Designing a minibinder against Vagococcus shikimate kinase

The target is shikimate kinase from Vagococcus, with the sequence: MSIILIGFMAVGKSTIGQELAKMLQRPFIDLDEWIEKQETQSISTLFDEKGEAYFRQCEYQALKHWQDKPVVIATGGGIVTHKASRTLLKKHQNVIGLELEEAYLMKRLNNKDVQATRPLLKQQTPVDILSLYRHRLAYYYEVTDNWFIYSNESPQILAEQIILFLKDKTFV

The starting design, a 70-residue minibinder, is the first parent sequence: QRPSASVTAEKRIEALKYALKQEYGEENPELIEEFERVQKKYEGLPFPEILEKLLANPEVRKFYDMLMSQ

This is the structural model for those sequences.
């Protein structure tokens, strides 16, 4: 069974996921990177040339491919906006939400490097991005109850807390 | 740090209210006021119970069904 990390962009899913995978001695899958490899195109190019709906379908197919394997998966921030993906995630036992306190999220979203790598951030103001985040919260909270809300804790500390939580809640 | 409590009913209700305000806030402010009245009246109950009370309003149910069908 996989461990699946969800959450908005810039919350550290990949960094925390890599630490979690290292501690569990499991492969780490960044779903966006895997999709880029399968499609031989960047996420930005996929949005521009094939549209958001096509990319959300790629996410769904990628999730189906990896969900039953013994890996740690970091998902894209928009995966929960696709009904079929939400349905898979709601059935999955090991979905972990990562939520960054809003002040820290805004600090990361104002970082120019983050803006350059995210298709949706290229055309939106910080106010627009916060609105997008808040709109997605209903979807995030629908998918799982298991959320780690953090501020400046290290990825290692968060990964340790996730492992302790999973051992306490699941024994399979 | 230990994991915090699971997402509270309050956080889930606030997220739904935000989405409802984006759709109806200017066109139907009375709907938002009624949502907030129900939210306050049943504060402290588990999320499924508060949600059932909120969805008793047909406009809220229509919005919720649309939101979750996307």
């Amino acid at each position: 069974m996989s461990i699946i990390l969800i959450g908005f962009m810039a919350v550290g899913k990949s960094t925390i996921g890599q630490e979690l995978a290292k501690m569990l001695q499991r492969p780490f899958i960044d779903l966006d990177e895997w999709i880029e490899k399968q499609e031989t195109q960047s996420i930005s190019t996929l949005f521009d040339e094939k549209g958001e709906a096509y990319f959300r379908q790629c996410e769904y197919q990628a999730l189906k491919h990896w969900q039953d394997k013994p890996v740690v998966i970091a998902t894209g921030g928009g995966i929960v906006t696709h009904k079929a993906s939400r349905t898979l995630l709601k059935k999955h036992q090991n979905v972990i939400g990562l939520e960054l306190e809003e002040a820290y999220l805004m600090k990361r979203l104002n970082n120019k490097d983050v803006q350059a790598t995210r298709p949706l951030l290229k055309q939106q103001t910080p106010v627009d991005i916060l609105s997008l985040y808040r709109h997605r919260l209903a979807y995030y909270y629908e998918v799982t109850d298991n959320w780690f809300i953090y501020s400046n804790e290290s990825p290692q500390i968060l990964a340790e807390q996730i492992i302790l939580f999973l051992k306490d809640k699941t024994f399979v | 740090q230990r994991p915090s409590a699971s997402v509270t009913a309050e956080k889930r209700i606030e997220a739904l209210k935000y989405a409802l305000k984006q759709e109806y806030g200017e066109e139907n402010p009375e709907l938002i006021e009624e949502f907030e009245r129900v939210q306050k009246k049943y504060e402290g109950l588990p999320f499924p119970e508060i949600l059932e009370k909120l969805l008793a309003n047909p406009e809220v149910r229509k919005f919720y069904d649309m939101l979750m069908s996307q």

Every structure and every effect on binding described here is a computed prediction, and none has been measured.

The first variant carries S69→D, in the binder's fourth helix, where the serine only brushes target K83 and R86. The edit is predicted to be neutral, so the parent sequence stays as it is. The aspartate does form a salt bridge with target K83. A likely reason this adds so little is that charges near a protein surface are already well solvated, and pairing them largely exchanges one favorable interaction for another.

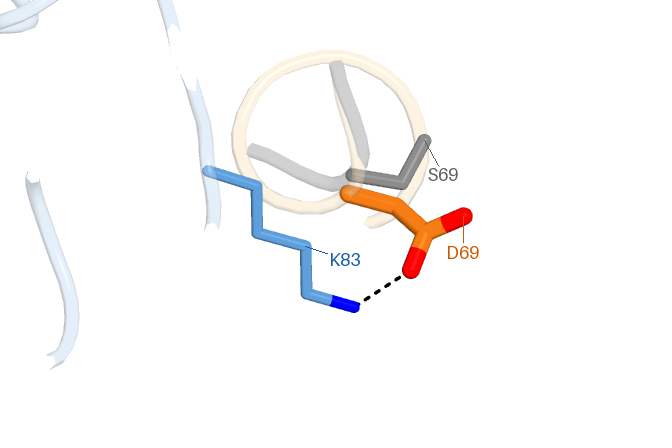
Binder S69→D beside target K83, with the old side chain in gray, the new one in orange and the target residue in blue. Only one of the repeated predictions is pictured each time, with dashes for its possible hydrogen bonds; a bond that most other predictions lack is treated as absent in the text.

Next comes Y18→S, in the binder's first helix. The tyrosine hydrogen bonds to target S131 and lies against target R134 and H135. This variant is far less likely to bind, by the model, and is set aside. It cannot be placed on the target with any confidence. Serine keeps a hydroxyl group, but it probably lacks both the reach to use it and the broad surface that a ring offers to arginine and histidine.

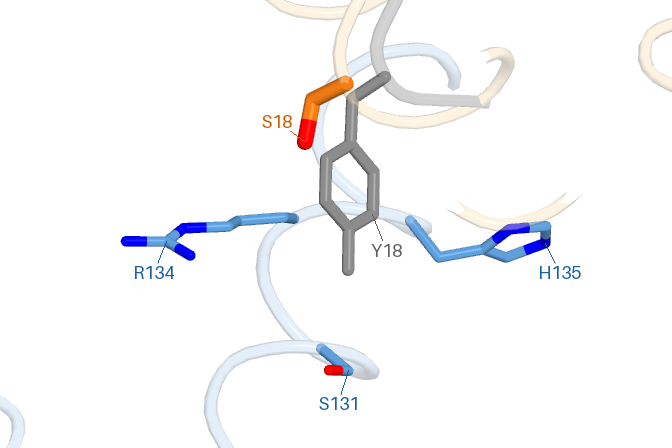
Binder Y18→S, shown with target S131, R134 and H135.

Y18→A replaces the same tyrosine, with its contacts to target S131, R134 and H135, by a residue that favors helices. The edit is predicted to be strongly deleterious and is not kept. Again no reliable bound arrangement emerges. Since a small polar residue and a small nonpolar one fare alike, the loss of the large aromatic side chain is the simplest explanation for both.

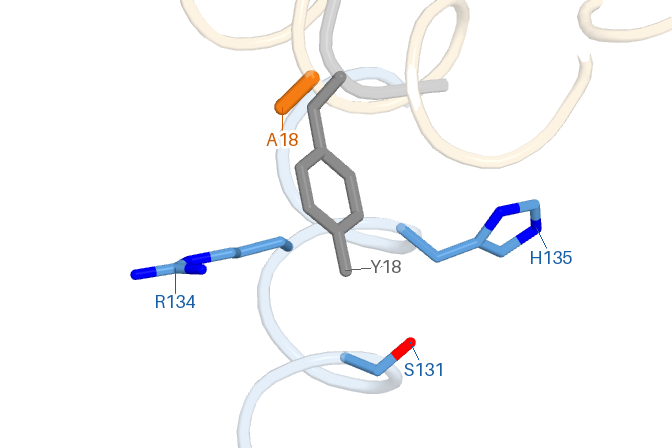
Binder Y18→A, shown with target S131, R134 and H135.

In the binder's N-terminal loop, P3→E changes a proline that rests on target F148. Predicted binding is about the same, and the parent sequence keeps its proline. The glutamate finds no lasting partner on the target, which suggests that the contact with F148 contributes little in this design.

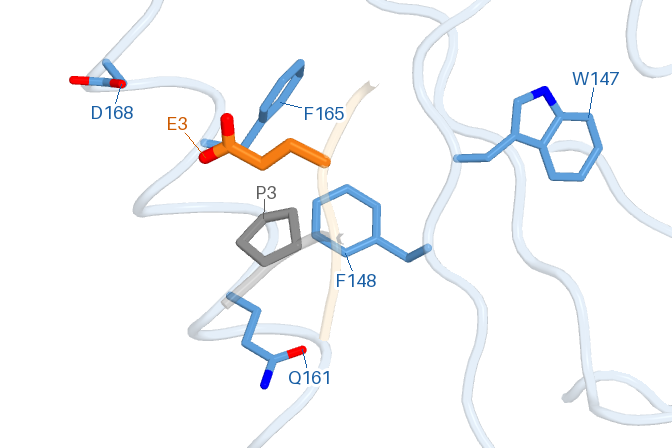
Binder P3→E, with target W147, F148, Q161, F165 and D168.

S6→I sits early in the first helix, where the serine grazes target D145. The model treats this edit as neutral, and it is not carried forward. Isoleucine makes only glancing contact with target D145 and W147. The position seems too peripheral for a larger hydrophobic side chain to bury much surface.

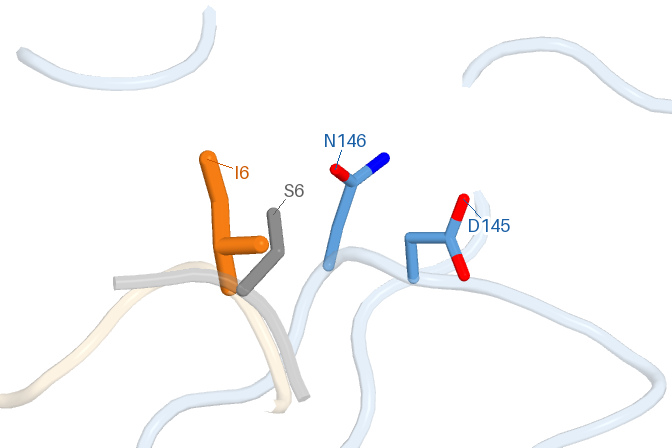
Binder S6→I near target D145 and N146.

Further along that helix, A15→L enlarges an alanine that nestles against target L137, A138 and Y141. The variant is predicted to bind more weakly, so alanine stays. The binder adopts a different pose, with the leucine against target F165. The original site probably has room for little more than a methyl group, so that extra bulk displaces the binder even though the chemistry is still hydrophobic.

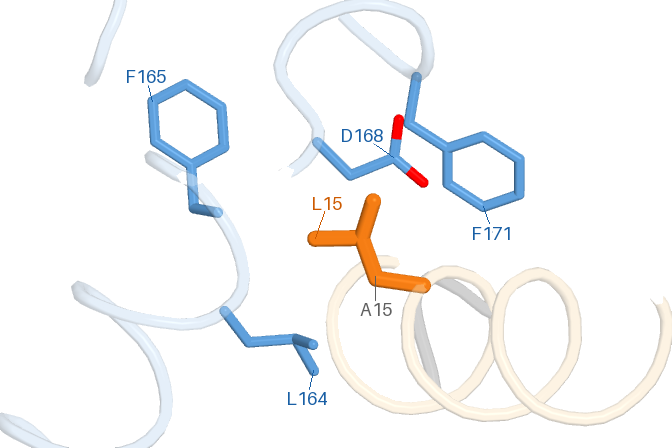
Binder A15→L with target L164, F165, D168 and F171, the old binder being overlaid on the new pose.

R12→K exchanges one positive residue for another in the first helix. The arginine lies against target Y141 and forms salt bridges with target E142 and D145. The predicted effect is neutral, leaving the parent sequence unchanged. Lysine keeps the contact with Y141 and the bridge to D145, but not the bridge to E142. A long side chain with a positive tip appears to be enough here.

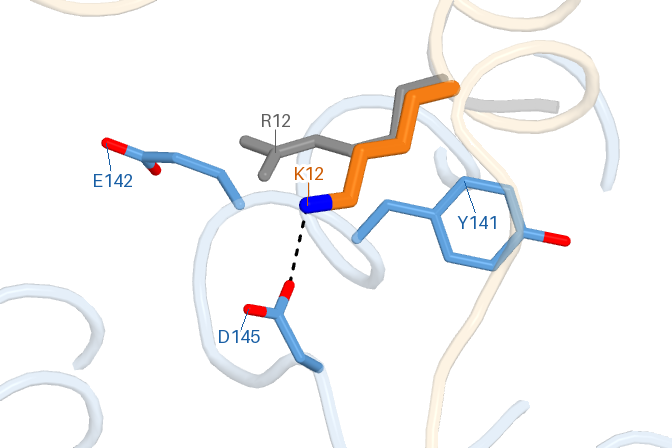
Binder R12→K among target Y141, E142 and D145.

In the fourth helix, L67→G removes a side chain that presses on target Y139, a residue to which the leucine's backbone also hydrogen bonds. By the model, binding becomes much less likely, and the edit is dropped. There is no dependable complex to inspect. Glycine could in principle make the backbone bond, so the likelier causes are lost hydrophobic contact and a more flexible helix, which this variant cannot tell apart.

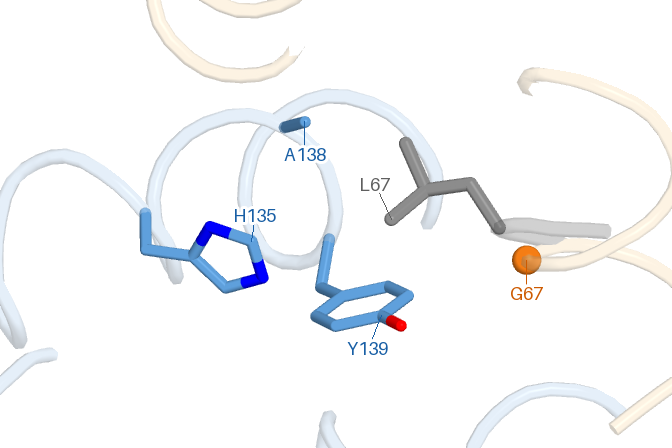
Binder L67→G with target H135, A138 and Y139, the variant being overlaid on the earlier design's pose.

R2→K alters an arginine of the N-terminal loop that only skims target Q161. Predicted binding hardly changes, and arginine is retained. The lysine has no persistent contact with the target. In this parent sequence the position presumably has little to lose, and the edit also preserves its charge.

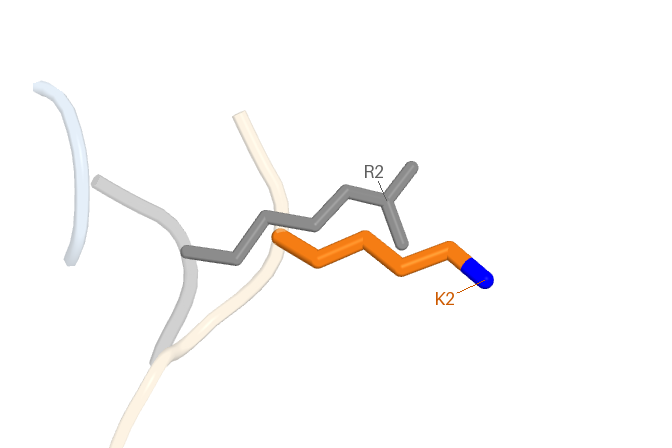
Binder R2→K, with the old binder overlaid on the new pose and no target residue close enough to draw.

F47→Q lies in the binder's third helix, where the phenylalanine makes no regular contact with the target. The edit is predicted to be beneficial, and this variant becomes the parent sequence. The glutamine does not engage the target either, but contacts shift elsewhere. Binder P3 now meets target N146, and binder T8 rests on target D145 and hydrogen bonds to its backbone, while binder R12 loses its salt bridge to D145. The edit may alter how the binder's helices settle together, though no contact at position 47 explains the gain.

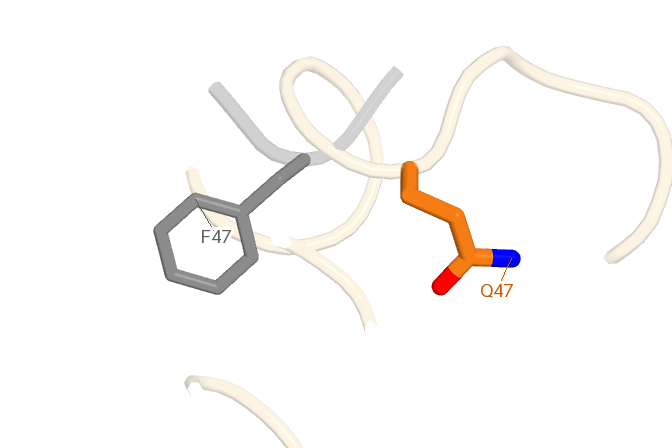
Binder F47→Q, with the old binder overlaid on the new pose and no target residue near enough to show.

On this new parent sequence, Q22→E puts a negative charge on a first-helix residue that lightly touches target H135. The result is predicted to be strongly deleterious, and glutamine is kept. The model finds no convincing placement for the variant. The two side chains are almost the same shape, which points to the charge or the lost amide donor, but so faint a contact does not explain so large an effect.

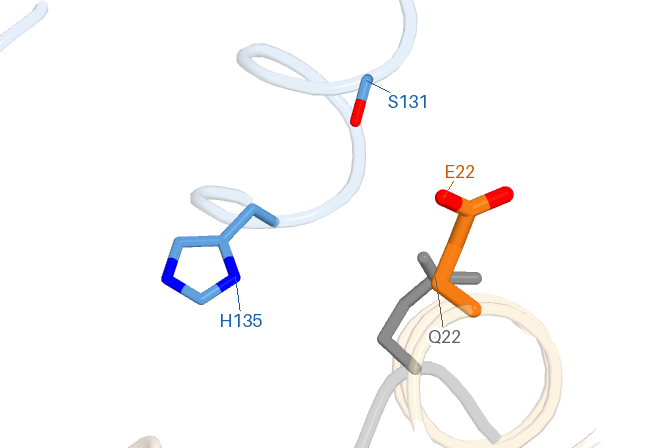
Binder Q22→E, shown with target S131 and H135.

Q1→M changes the binder's first residue, whose backbone hydrogen bonds to the backbone of target I149. The model rates this variant far less likely to bind, and it is discarded. No trustworthy pose remains. Methionine has the same backbone groups as glutamine, so the known contact does not account for the outcome.

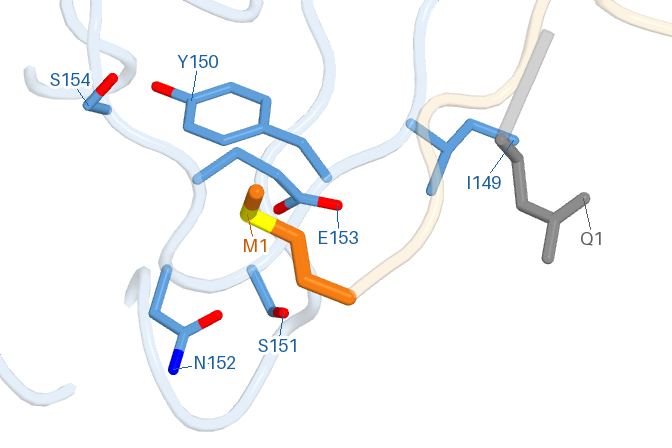
Binder Q1→M overlaid on the earlier design's pose, with target I149, Y150, S151, N152, E153 and S154.

Back in the first helix, T8→L replaces the threonine that sits against target D145 and hydrogen bonds to its backbone. This variant is predicted to bind much more tightly and becomes the parent sequence. Leucine gives up the hydrogen bond but fits against target Y141, D145 and W147. The binder's N-terminal loop also rearranges: R2 gains a hydrogen bond to the backbone of target D145 and lies against target F148 and F165, while binder P3 leaves target N146, F148 and F165. Burying leucine against two aromatic rings probably outweighs the lost polar bond, and the new seating of R2 may add to the gain.

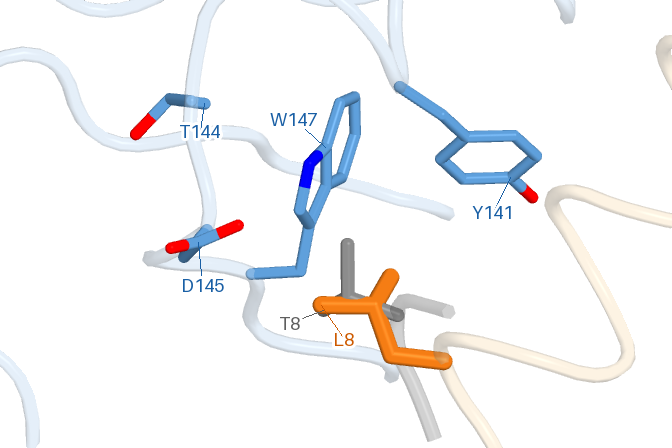
Binder T8→L among target Y141, T144, D145 and W147.

L51→R introduces a charge in the third helix, at a leucine with no sustained target contact. The edit is predicted to be neutral and is not adopted. Arginine reaches target E142 and forms a salt bridge. As at binder position 69, the added ion pair may only just repay the cost of shedding water and fixing a side chain in place.

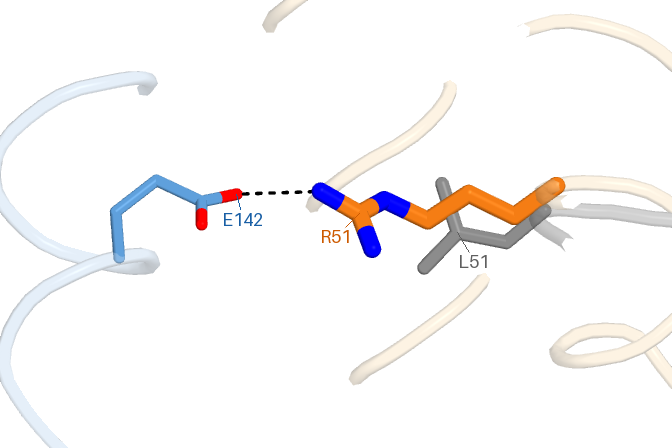
Binder L51→R beside target E142.

L8→D returns to the binder leucine that contacts target Y141, D145 and W147. Binding is far less likely, by the model, so leucine remains. The variant has no well-defined position on the target. Aspartate would bring a negative charge next to D145 and offer little nonpolar surface to the rings. The predicted order at this position, leucine above threonine above aspartate, fits a site that rewards hydrophobicity.

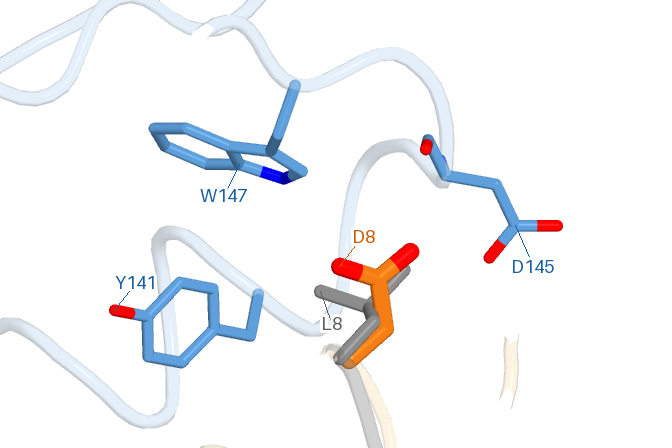
Binder L8→D overlaid on the earlier design's pose, with target Y141, D145 and W147.

In the fourth helix, E59→L replaces a glutamate that has no stable contact with the target. Tighter binding is predicted, and the variant takes over as the parent sequence. The leucine also stays out of the interface. Elsewhere, binder E23 now lies against target H135 and hydrogen bonds to it, and binder Q70 regains the backbone hydrogen bond with target K83 seen in the starting design. The effect is presumably indirect, perhaps through steadier packing of the fourth helix within the binder.

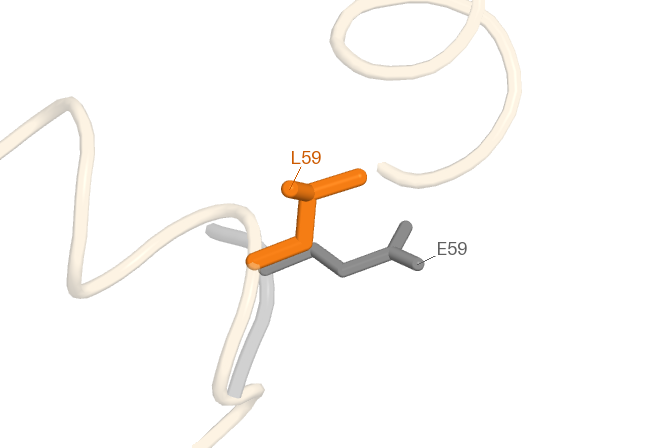
Binder E59→L, with no target residue close enough to draw.

R2→E reverses the charge of the loop arginine, which by now hydrogen bonds to the backbones of target D145 and W147 and lies across target F148 and F165. This edit is predicted to be highly deleterious and is rejected. The model no longer settles on a bound structure. A glutamate side chain cannot donate hydrogen bonds to backbone carbonyls and is probably a poor partner for aromatic faces. The neutral R2→K result is compatible with this, since that edit kept the charge and came before these contacts formed.

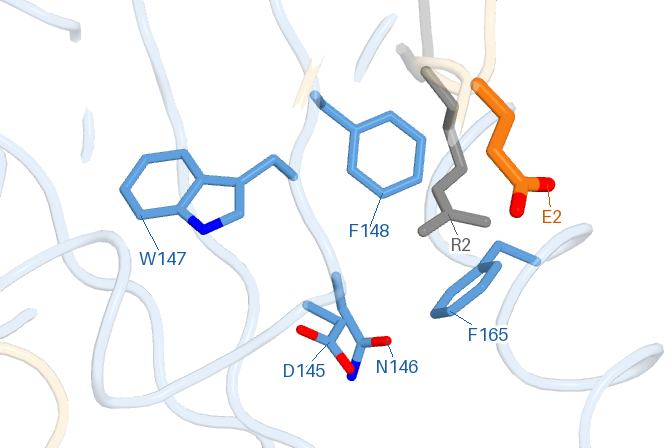
Binder R2→E overlaid on the earlier design's pose, with target D145, N146, W147, F148 and F165.

L16→M changes a first-helix leucine that is just within reach of target A138. The prediction is neutral, and the parent sequence stands. Methionine touches A138 just as lightly. Binder R12 trades hydrogen bonds to the backbones of target Y141 and T144 for a salt bridge with target E142, and binder M68 gains contact with target A138. These small shifts appear to balance out.

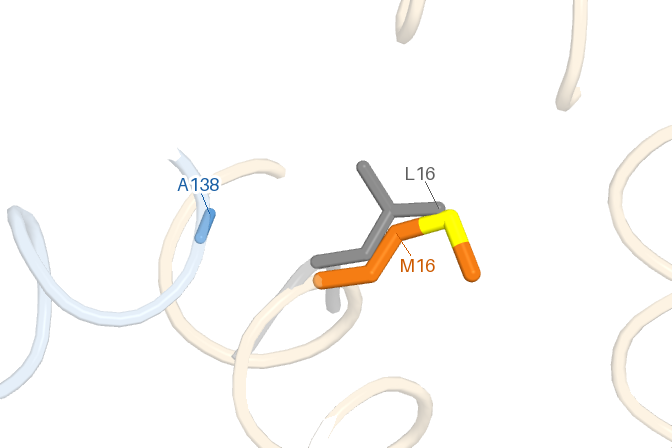
Binder L16→M next to target A138.

The best design overall carries T8→L, F47→Q and E59→L. By the model, it is far more likely to bind than the starting design, and its interface is predicted with confidence. Its sequence is: QRPSASVLAEKRIEALKYALKQEYGEENPELIEEFERVQKKYEGLPQPEILEKLLANPLVRKFYDMLMSQ

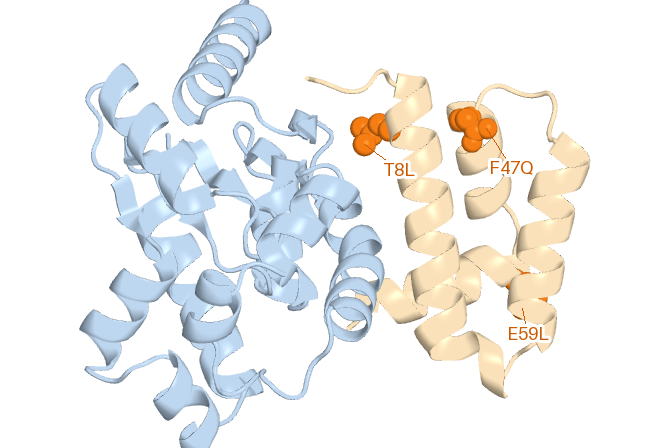
The whole final complex, with the target in pale blue, the binder in pale orange and the side chains that differ from the start as orange spheres.

The predictions favor a binder whose first helix covers the target surface around Y141 and W147 with side chains of the appropriate size. Binder position 8 does best with a hydrophobic residue such as leucine, position 15 with a small one against target L137, A138 and Y141, and position 18 with a large aromatic one against target R134 and H135. Long, positive side chains flank this patch: binder K11 pairs with target E99, and binder R12, where lysine also serves, pairs with target D145. Binder Q22 and E23 extend the contact to target H135.

Both ends of the binder add to the modelled interface. At the N terminus, Q1 bonds to the backbone of target I149, and R2 offers hydrogen bond donors to the target backbone while lying on target F148 and F165. Near the C terminus, the hydrophobic L67 and M68 cover target Y139, and the backbone of Q70 meets target K83 and R86. Away from the interface, the predictions prefer glutamine at binder position 47 and leucine at 59, probably for indirect reasons.

The changes to avoid in the binder, by these predictions, are a negative charge at position 2, 8 or 22, extra bulk at 15, a small residue at 18, glycine at 67 and methionine at 1. Extra salt bridges from positions 51 and 69 bring no clear predicted benefit, whereas a well-fitted hydrophobic side chain against the target's aromatic residues is strongly favored.